Researcher: The target is a DUF4259 domain-containing protein from Alteromonadales: MGAWGIGNFDNDSAGDWTYELGESSDLTVIENAINAVFEDDYIDSDIGCEALAAIDTLARVKGNFGKKDSYTENVDEWVSKYNFEPPKELIENAVKAAKAILGDQSELSDIWRATEYFDAWRIEVESVIERVGA

The starting minibinder is: NSNLSPGERRAMLKRLAVKLRRAIPKAKRAIVTDKRRLAILRRLRRDHGHEFSPGEARQAEFIEEVLVAIIKHGKRYLARKQAQLAVVLAQ

Modeller: Every structure and every effect on binding here is computed, not measured.

Researcher: What happens with R37S in the binder's first helix and A69W in its second?

Modeller: This mutant is predicted to bind far worse and cannot be placed reliably. In the starting design, R37 grazes target M1, G2 and D12, and A69 grazes target I111, A114 and T115. Tryptophan may be too bulky there, but either replacement could be responsible.

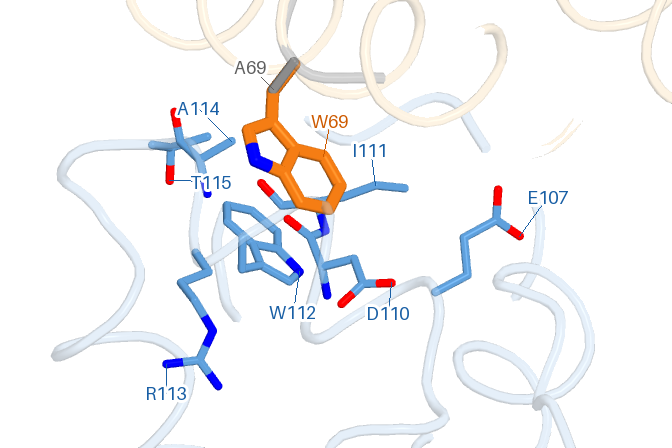
A69W is overlaid on the earlier pose near target I111, A114 and T115, with the old side chain gray, the new one orange and target residues blue. Here and below, any dashes link polar atoms that lie close in one sampled model; the text goes by what most predictions agree on, which may be fewer bonds.

Researcher: And K19R in the first helix with F62G in the second?

Modeller: Predicted binding is about unchanged, so the start remains the incumbent. K19 forms a salt bridge with target D40, whereas arginine rests against target Y42. F62 nestles among target W4, G5, I6, W112 and Y117, while glycine makes no lasting contact. The pose differs, so this does not show that the ring is dispensable in the original arrangement.

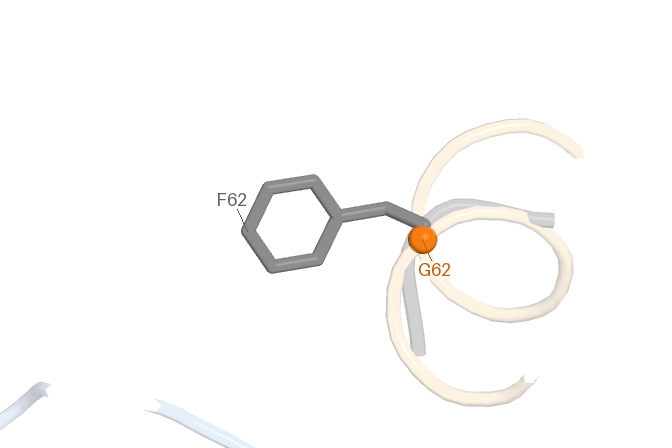
F62G is shown with the old binder laid onto the new pose, with no target residue close enough to draw.

Researcher: What about F62A with A69I?

Modeller: The prediction is far worse binding, with no trustworthy pose. Alanine cannot fill the aromatic patch around target W4 and W112 as F62 does, and branched isoleucine may crowd target A114. The two effects cannot be separated.

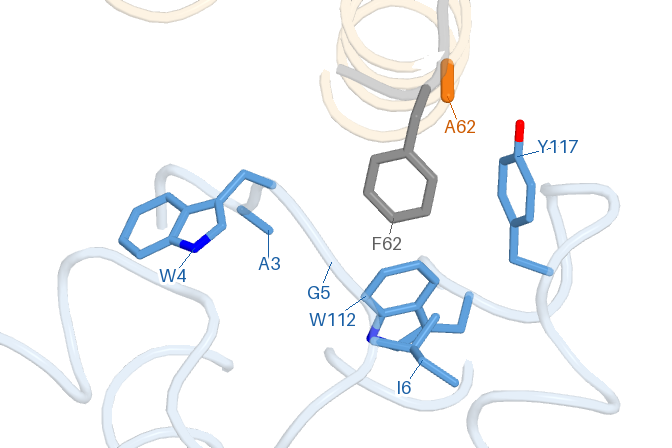
F62A is overlaid on the earlier pose beside target W4, I6, W112 and Y117.

Researcher: How do E65L and H73R, both in the second helix, fare?

Modeller: They are predicted to bind far worse, and the pose is uncertain. E65 lies against target T115 and Y117 and hydrogen-bonds to the backbone of target E116, despite their like charges. Leucine cannot make that bond. H73 hydrogen-bonds to target Y42 and E107 and touches D110 and I111, a fit that the longer arginine may not reproduce.

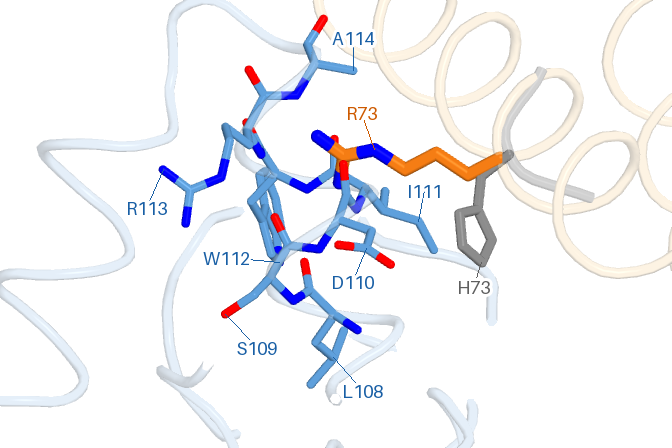
H73R is overlaid on the earlier pose near target D110, I111 and W112.

Researcher: And F62Y with H73K?

Modeller: Far worse binding is predicted, without a dependable pose. Tyrosine adds a hydroxyl to a largely nonpolar site, and lysine replaces the histidine ring with a flexible chain. A positive charge near target E107 and D110 looks attractive, but does not suffice in this pairing.

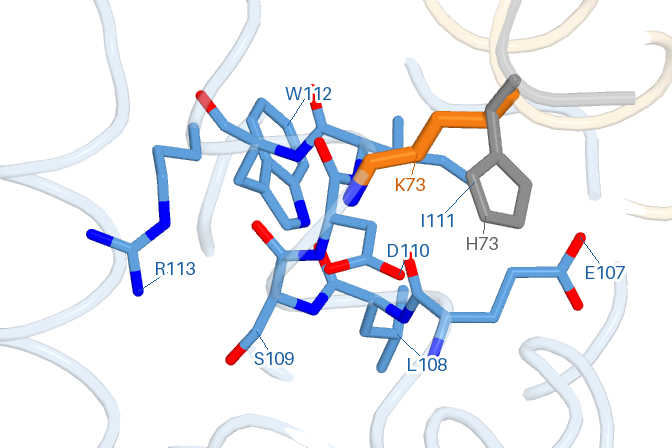
H73K is overlaid on the earlier pose near target E107, D110 and I111.

Researcher: What do V32R in the first helix and H73V do?

Modeller: This pair is expected to bind worse, with its placement unresolved. V32 has no regular contact with the target, and valine at 73 cannot make histidine's hydrogen bonds. Neither can be blamed individually.

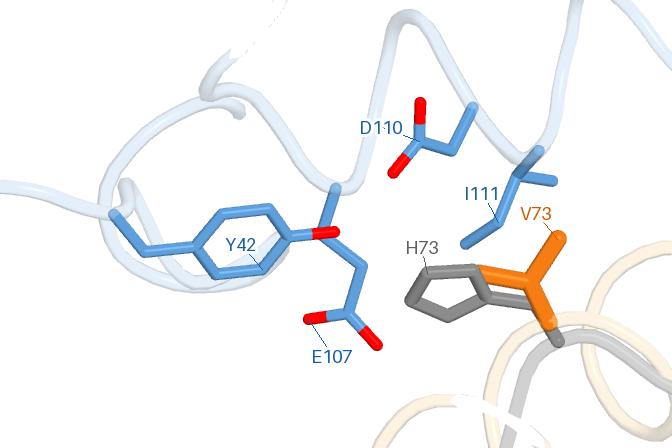
H73V is overlaid on the earlier pose beside target Y42, E107, D110 and I111.

Researcher: Suppose E65L is combined with A69L?

Modeller: Predicted binding is worse, and no reliable pose emerges. More hydrophobic surface facing target I111 and T115 might seem useful, but it sacrifices E65's backbone hydrogen bond and adds bulk where alanine sits.

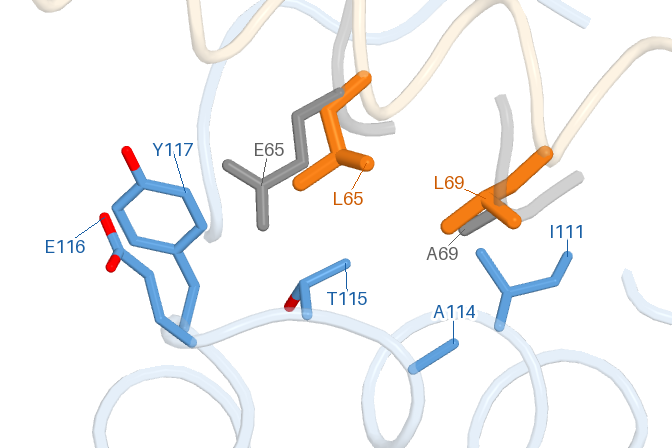
E65L and A69L are shown with target I111, A114, T115, E116 and Y117.

Researcher: And E65L with Q59M, earlier in that helix?

Modeller: That mutant is predicted to bind far worse, with no settled placement. Q59 only brushes target W4, and methionine removes its polar amide. Every mutant with E65L has lost ground, which suggests the glutamate matters, though it is never replaced alone.

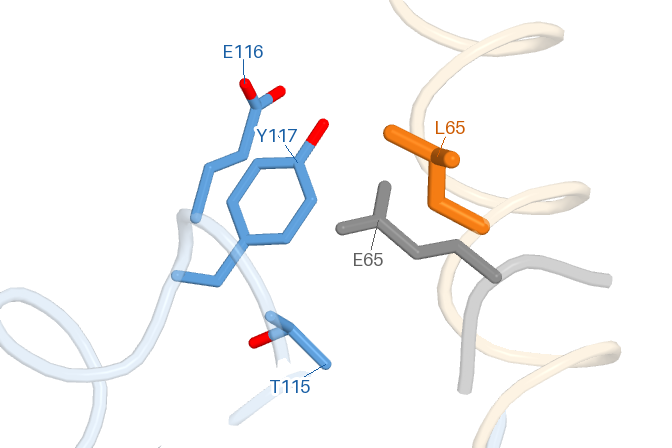
E65L is shown beside target T115, E116 and Y117.

Researcher: What does K19L do by itself?

Modeller: It is predicted to bind far worse, and the pose becomes doubtful. Leucine cannot form lysine's salt bridge with target D40, although that alone does not establish the cause.

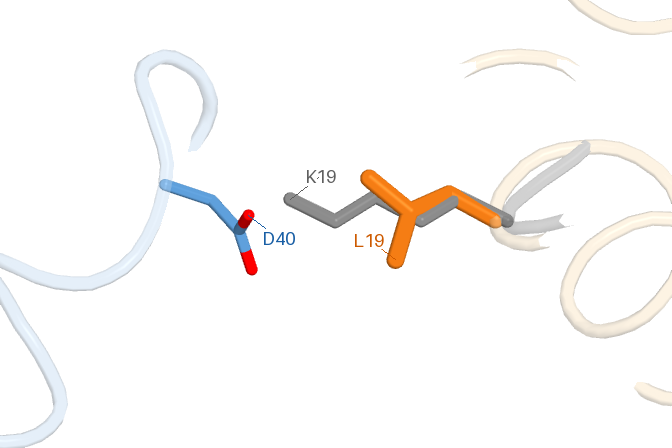
K19L is overlaid on the earlier pose near target D40.

Researcher: And K19D?

Modeller: Binding is predicted to stay about the same, so the incumbent stands. Aspartate also gives up the salt bridge and makes no persistent contact. Losing the bridge therefore cannot explain the leucine result. The position may simply prefer a polar side chain.

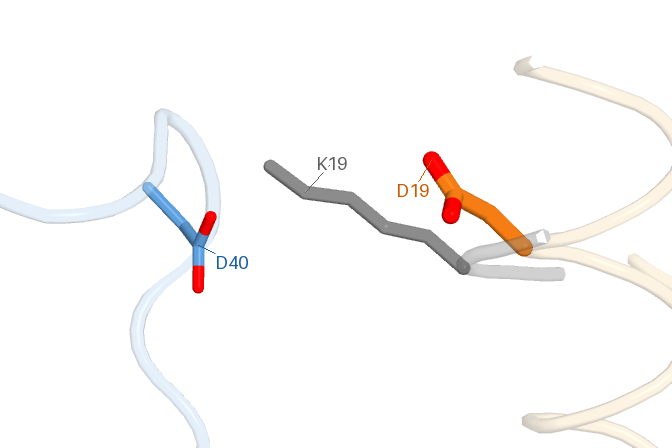
K19D is shown with target D40.

Researcher: How about H73N with Y77F, a helical turn further along?

Modeller: Together they are predicted to bind far worse, with an unreliable pose. The shorter asparagine may miss histidine's hydrogen-bond partners, while phenylalanine removes the hydroxyl from a tyrosine that just reaches target D44. Their contributions are unresolved.

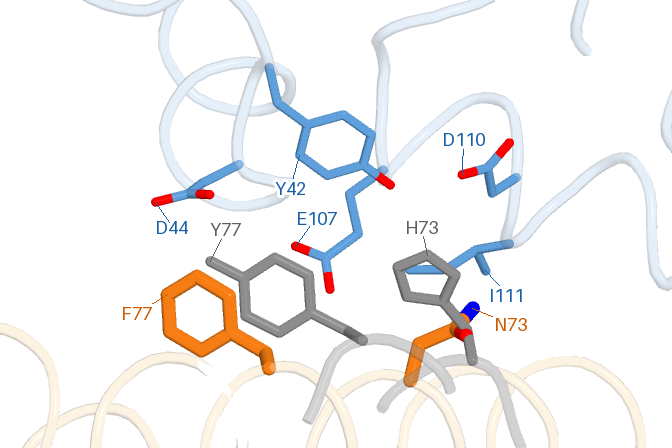
H73N and Y77F are shown with target Y42, D44, E107, D110 and I111.

Researcher: What of F62L with I70F, also in the second helix?

Modeller: The model predicts worse binding and cannot place the binder with confidence. Leucine offers target W4 and W112 no aromatic face, and phenylalanine may be too large where I70 meets target M1 and I111. Keeping both positions hydrophobic is apparently not enough.

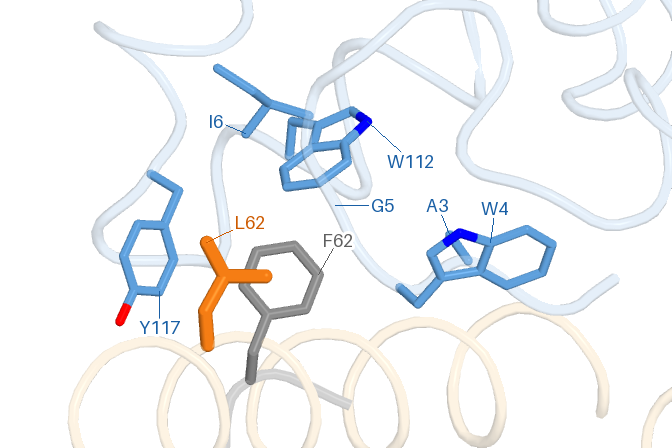
F62L is shown beside target W4, I6, W112 and Y117.

Researcher: And P25V with T33R, both in the first helix?

Modeller: This mutant is predicted to bind better and becomes the incumbent. Neither original residue holds a contact with the target, nor does V25, and R33 only skims target M1. Binder E61 also comes near the like-charged target E116. These contacts don't explain the gain. Removing proline may steady the helix, or arginine may suit the acidic target.

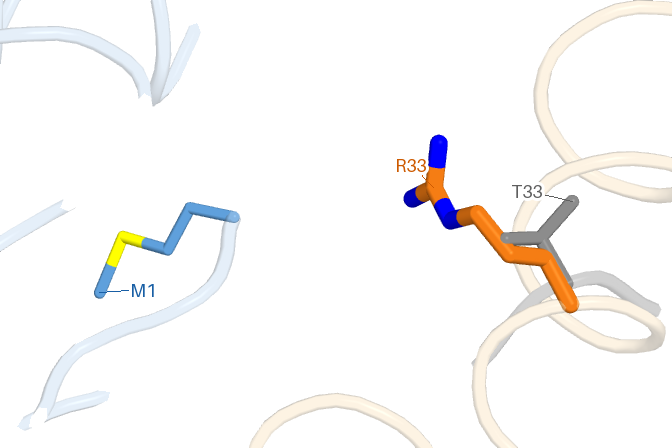
T33R is shown near target M1.

Researcher: On that background, what about K26R in the first helix with E65R?

Modeller: Worse binding is predicted. K26 has a salt bridge with target D44 that arginine does not keep. R65 gains one with target E116, and binder E61's repulsive contact disappears, but E65's backbone hydrogen bond and its packing against target T115 and Y117 are gone. The new charge pair seems not to repay those losses.

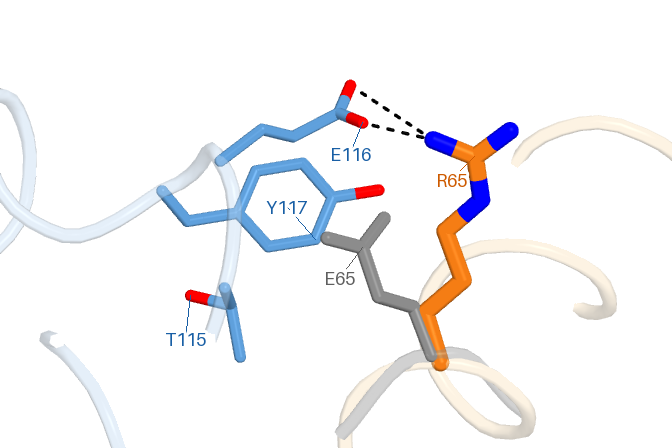
E65R is shown beside target T115, E116 and Y117.

Researcher: And R37Q with F62A?

Modeller: Predicted binding is far worse, with no credible pose. Glutamine removes a positive charge near target D12, and alanine again strips the ring from the aromatic patch. Both F62A mutants point to that ring's importance, though each carries another replacement.

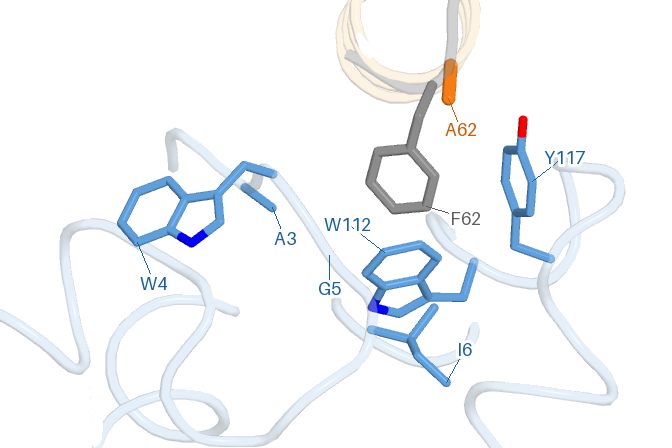
F62A is overlaid on the incumbent's pose beside target W4, I6, W112 and Y117.

Researcher: What happens with A30K in the first helix and I70E in the second?

Modeller: The pair is predicted to bind far better and is the new incumbent. A30 makes no lasting contact, whereas K30 hydrogen-bonds to target S45 and forms salt bridges with D46 and E107. E70 keeps isoleucine's contact with target I111, lies against M1 and hydrogen-bonds to the backbone of M1 and G2. Its carbon stem thus packs while its tip binds the target's N-terminus.

Elsewhere, binder K19 and Q59 gain hydrogen bonds to the backbone of target E39 and W4 respectively, and binder K26 meets target D46. Binder H73 loses its bond to target Y42 and its packing against E107. Either replacement, or both, could drive the gain.

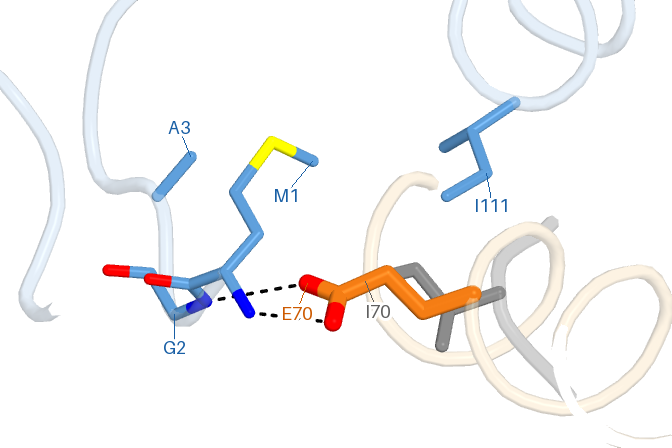
I70E is shown with target M1, G2, A3 and I111.

Researcher: What if K30E follows?

Modeller: It is expected to bind worse, so lysine stays. Glutamate loses the links to target S45, D46 and E107 and sets a negative charge beside D46. The contacts just gained by binder K19, K26 and Q59 vanish too, although K19 pairs with target D40 and H73 returns to target E107. This single replacement supports a preference for positive over negative charge at 30.

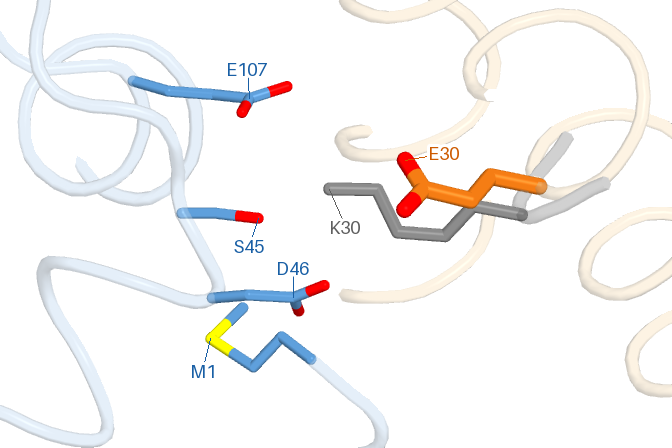
K30E is shown with target M1, S45, D46 and E107.

Researcher: And H73V alone on the incumbent?

Modeller: It is predicted to bind better and is carried forward. Here histidine hydrogen-bonds to the backbone of target D110 and rests against D110 and I111. Valine keeps just the packing. Binder A69 settles against target A114 and binder K19 bridges to target D40, while binder K26 loses target D46 and binder K81 its salt bridge with D40.

The smaller side chain may let the helix sit closer. The earlier loss with H73V could reflect its partner V32R, or a background where histidine still bonded to target Y42 and E107.

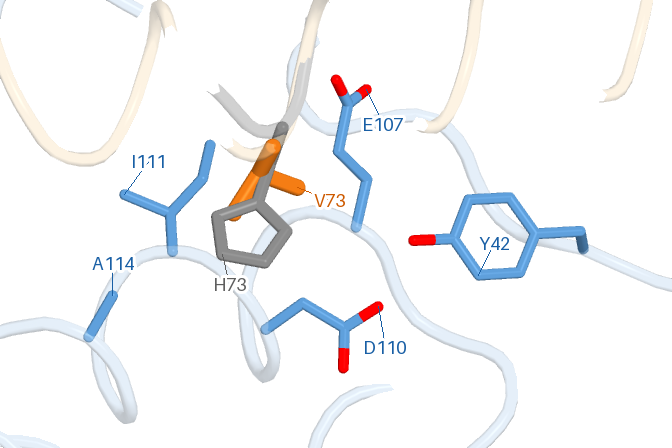
H73V is shown with target Y42, E107, D110, I111 and A114.

Researcher: What about R76K with Y77F, both in the second helix?

Modeller: Predicted binding hardly changes, and the incumbent is kept. Lysine loses arginine's slight touch on target D110, while phenylalanine leans on target Y42 just as tyrosine does. The ring seems to supply that contact without needing the hydroxyl.

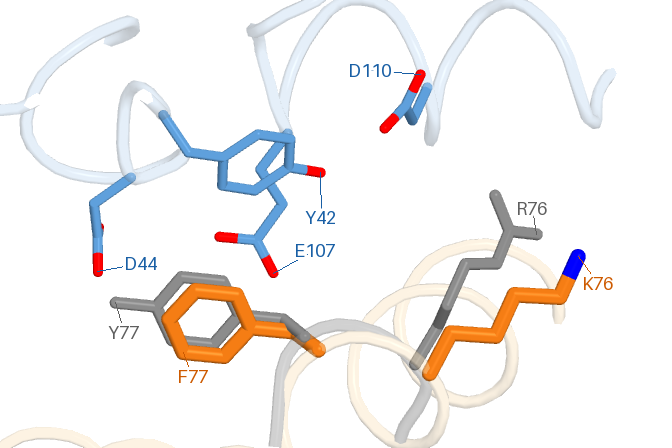
R76K and Y77F are shown with target Y42, D44, E107 and D110.

Researcher: Which design is best overall?

Modeller: The one carrying P25V, A30K, T33R, I70E and H73V. It has a confidently modelled interface and is predicted to bind far better than the start. Its sequence is: NSNLSPGERRAMLKRLAVKLRRAIVKAKRKIVRDKRRLAILRRLRRDHGHEFSPGEARQAEFIEEVLVAEIKVGKRYLARKQAQLAVVLAQ

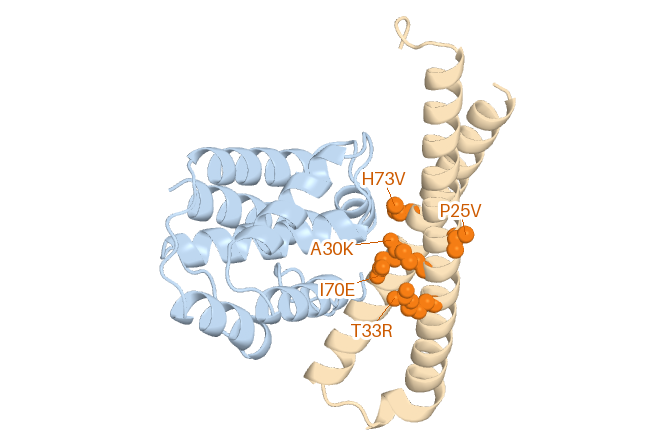
The final complex has the target in pale blue, the binder in pale orange and the side chains that differ from the start as orange spheres.

Researcher: So what does this target want from a binder?

Modeller: The predictions favor a second helix with phenylalanine at 62 among target W4, I6, W112 and Y117, valine at 66 against W112, and compact residues at 69 and 73 along I111. An aromatic ring at 77 meets target Y42. Glutamates at 65 and 70 and glutamine at 59 hydrogen-bond to the backbone of the target's loops.

On the first helix, they favor lysine at 30 facing target D46 and E107. R37 and K19 pair with target D12 and D40, though the latter bridge appears optional. V25 and R33 are supported only as a pair.

Avoid glutamate at 30 and leucine at 19. With less certainty, since those replacements came in pairs, the predictions also disfavor alanine at 62, bulk at 69, long positive side chains at 73, and giving up E65's backbone hydrogen bond for a leucine or a salt bridge.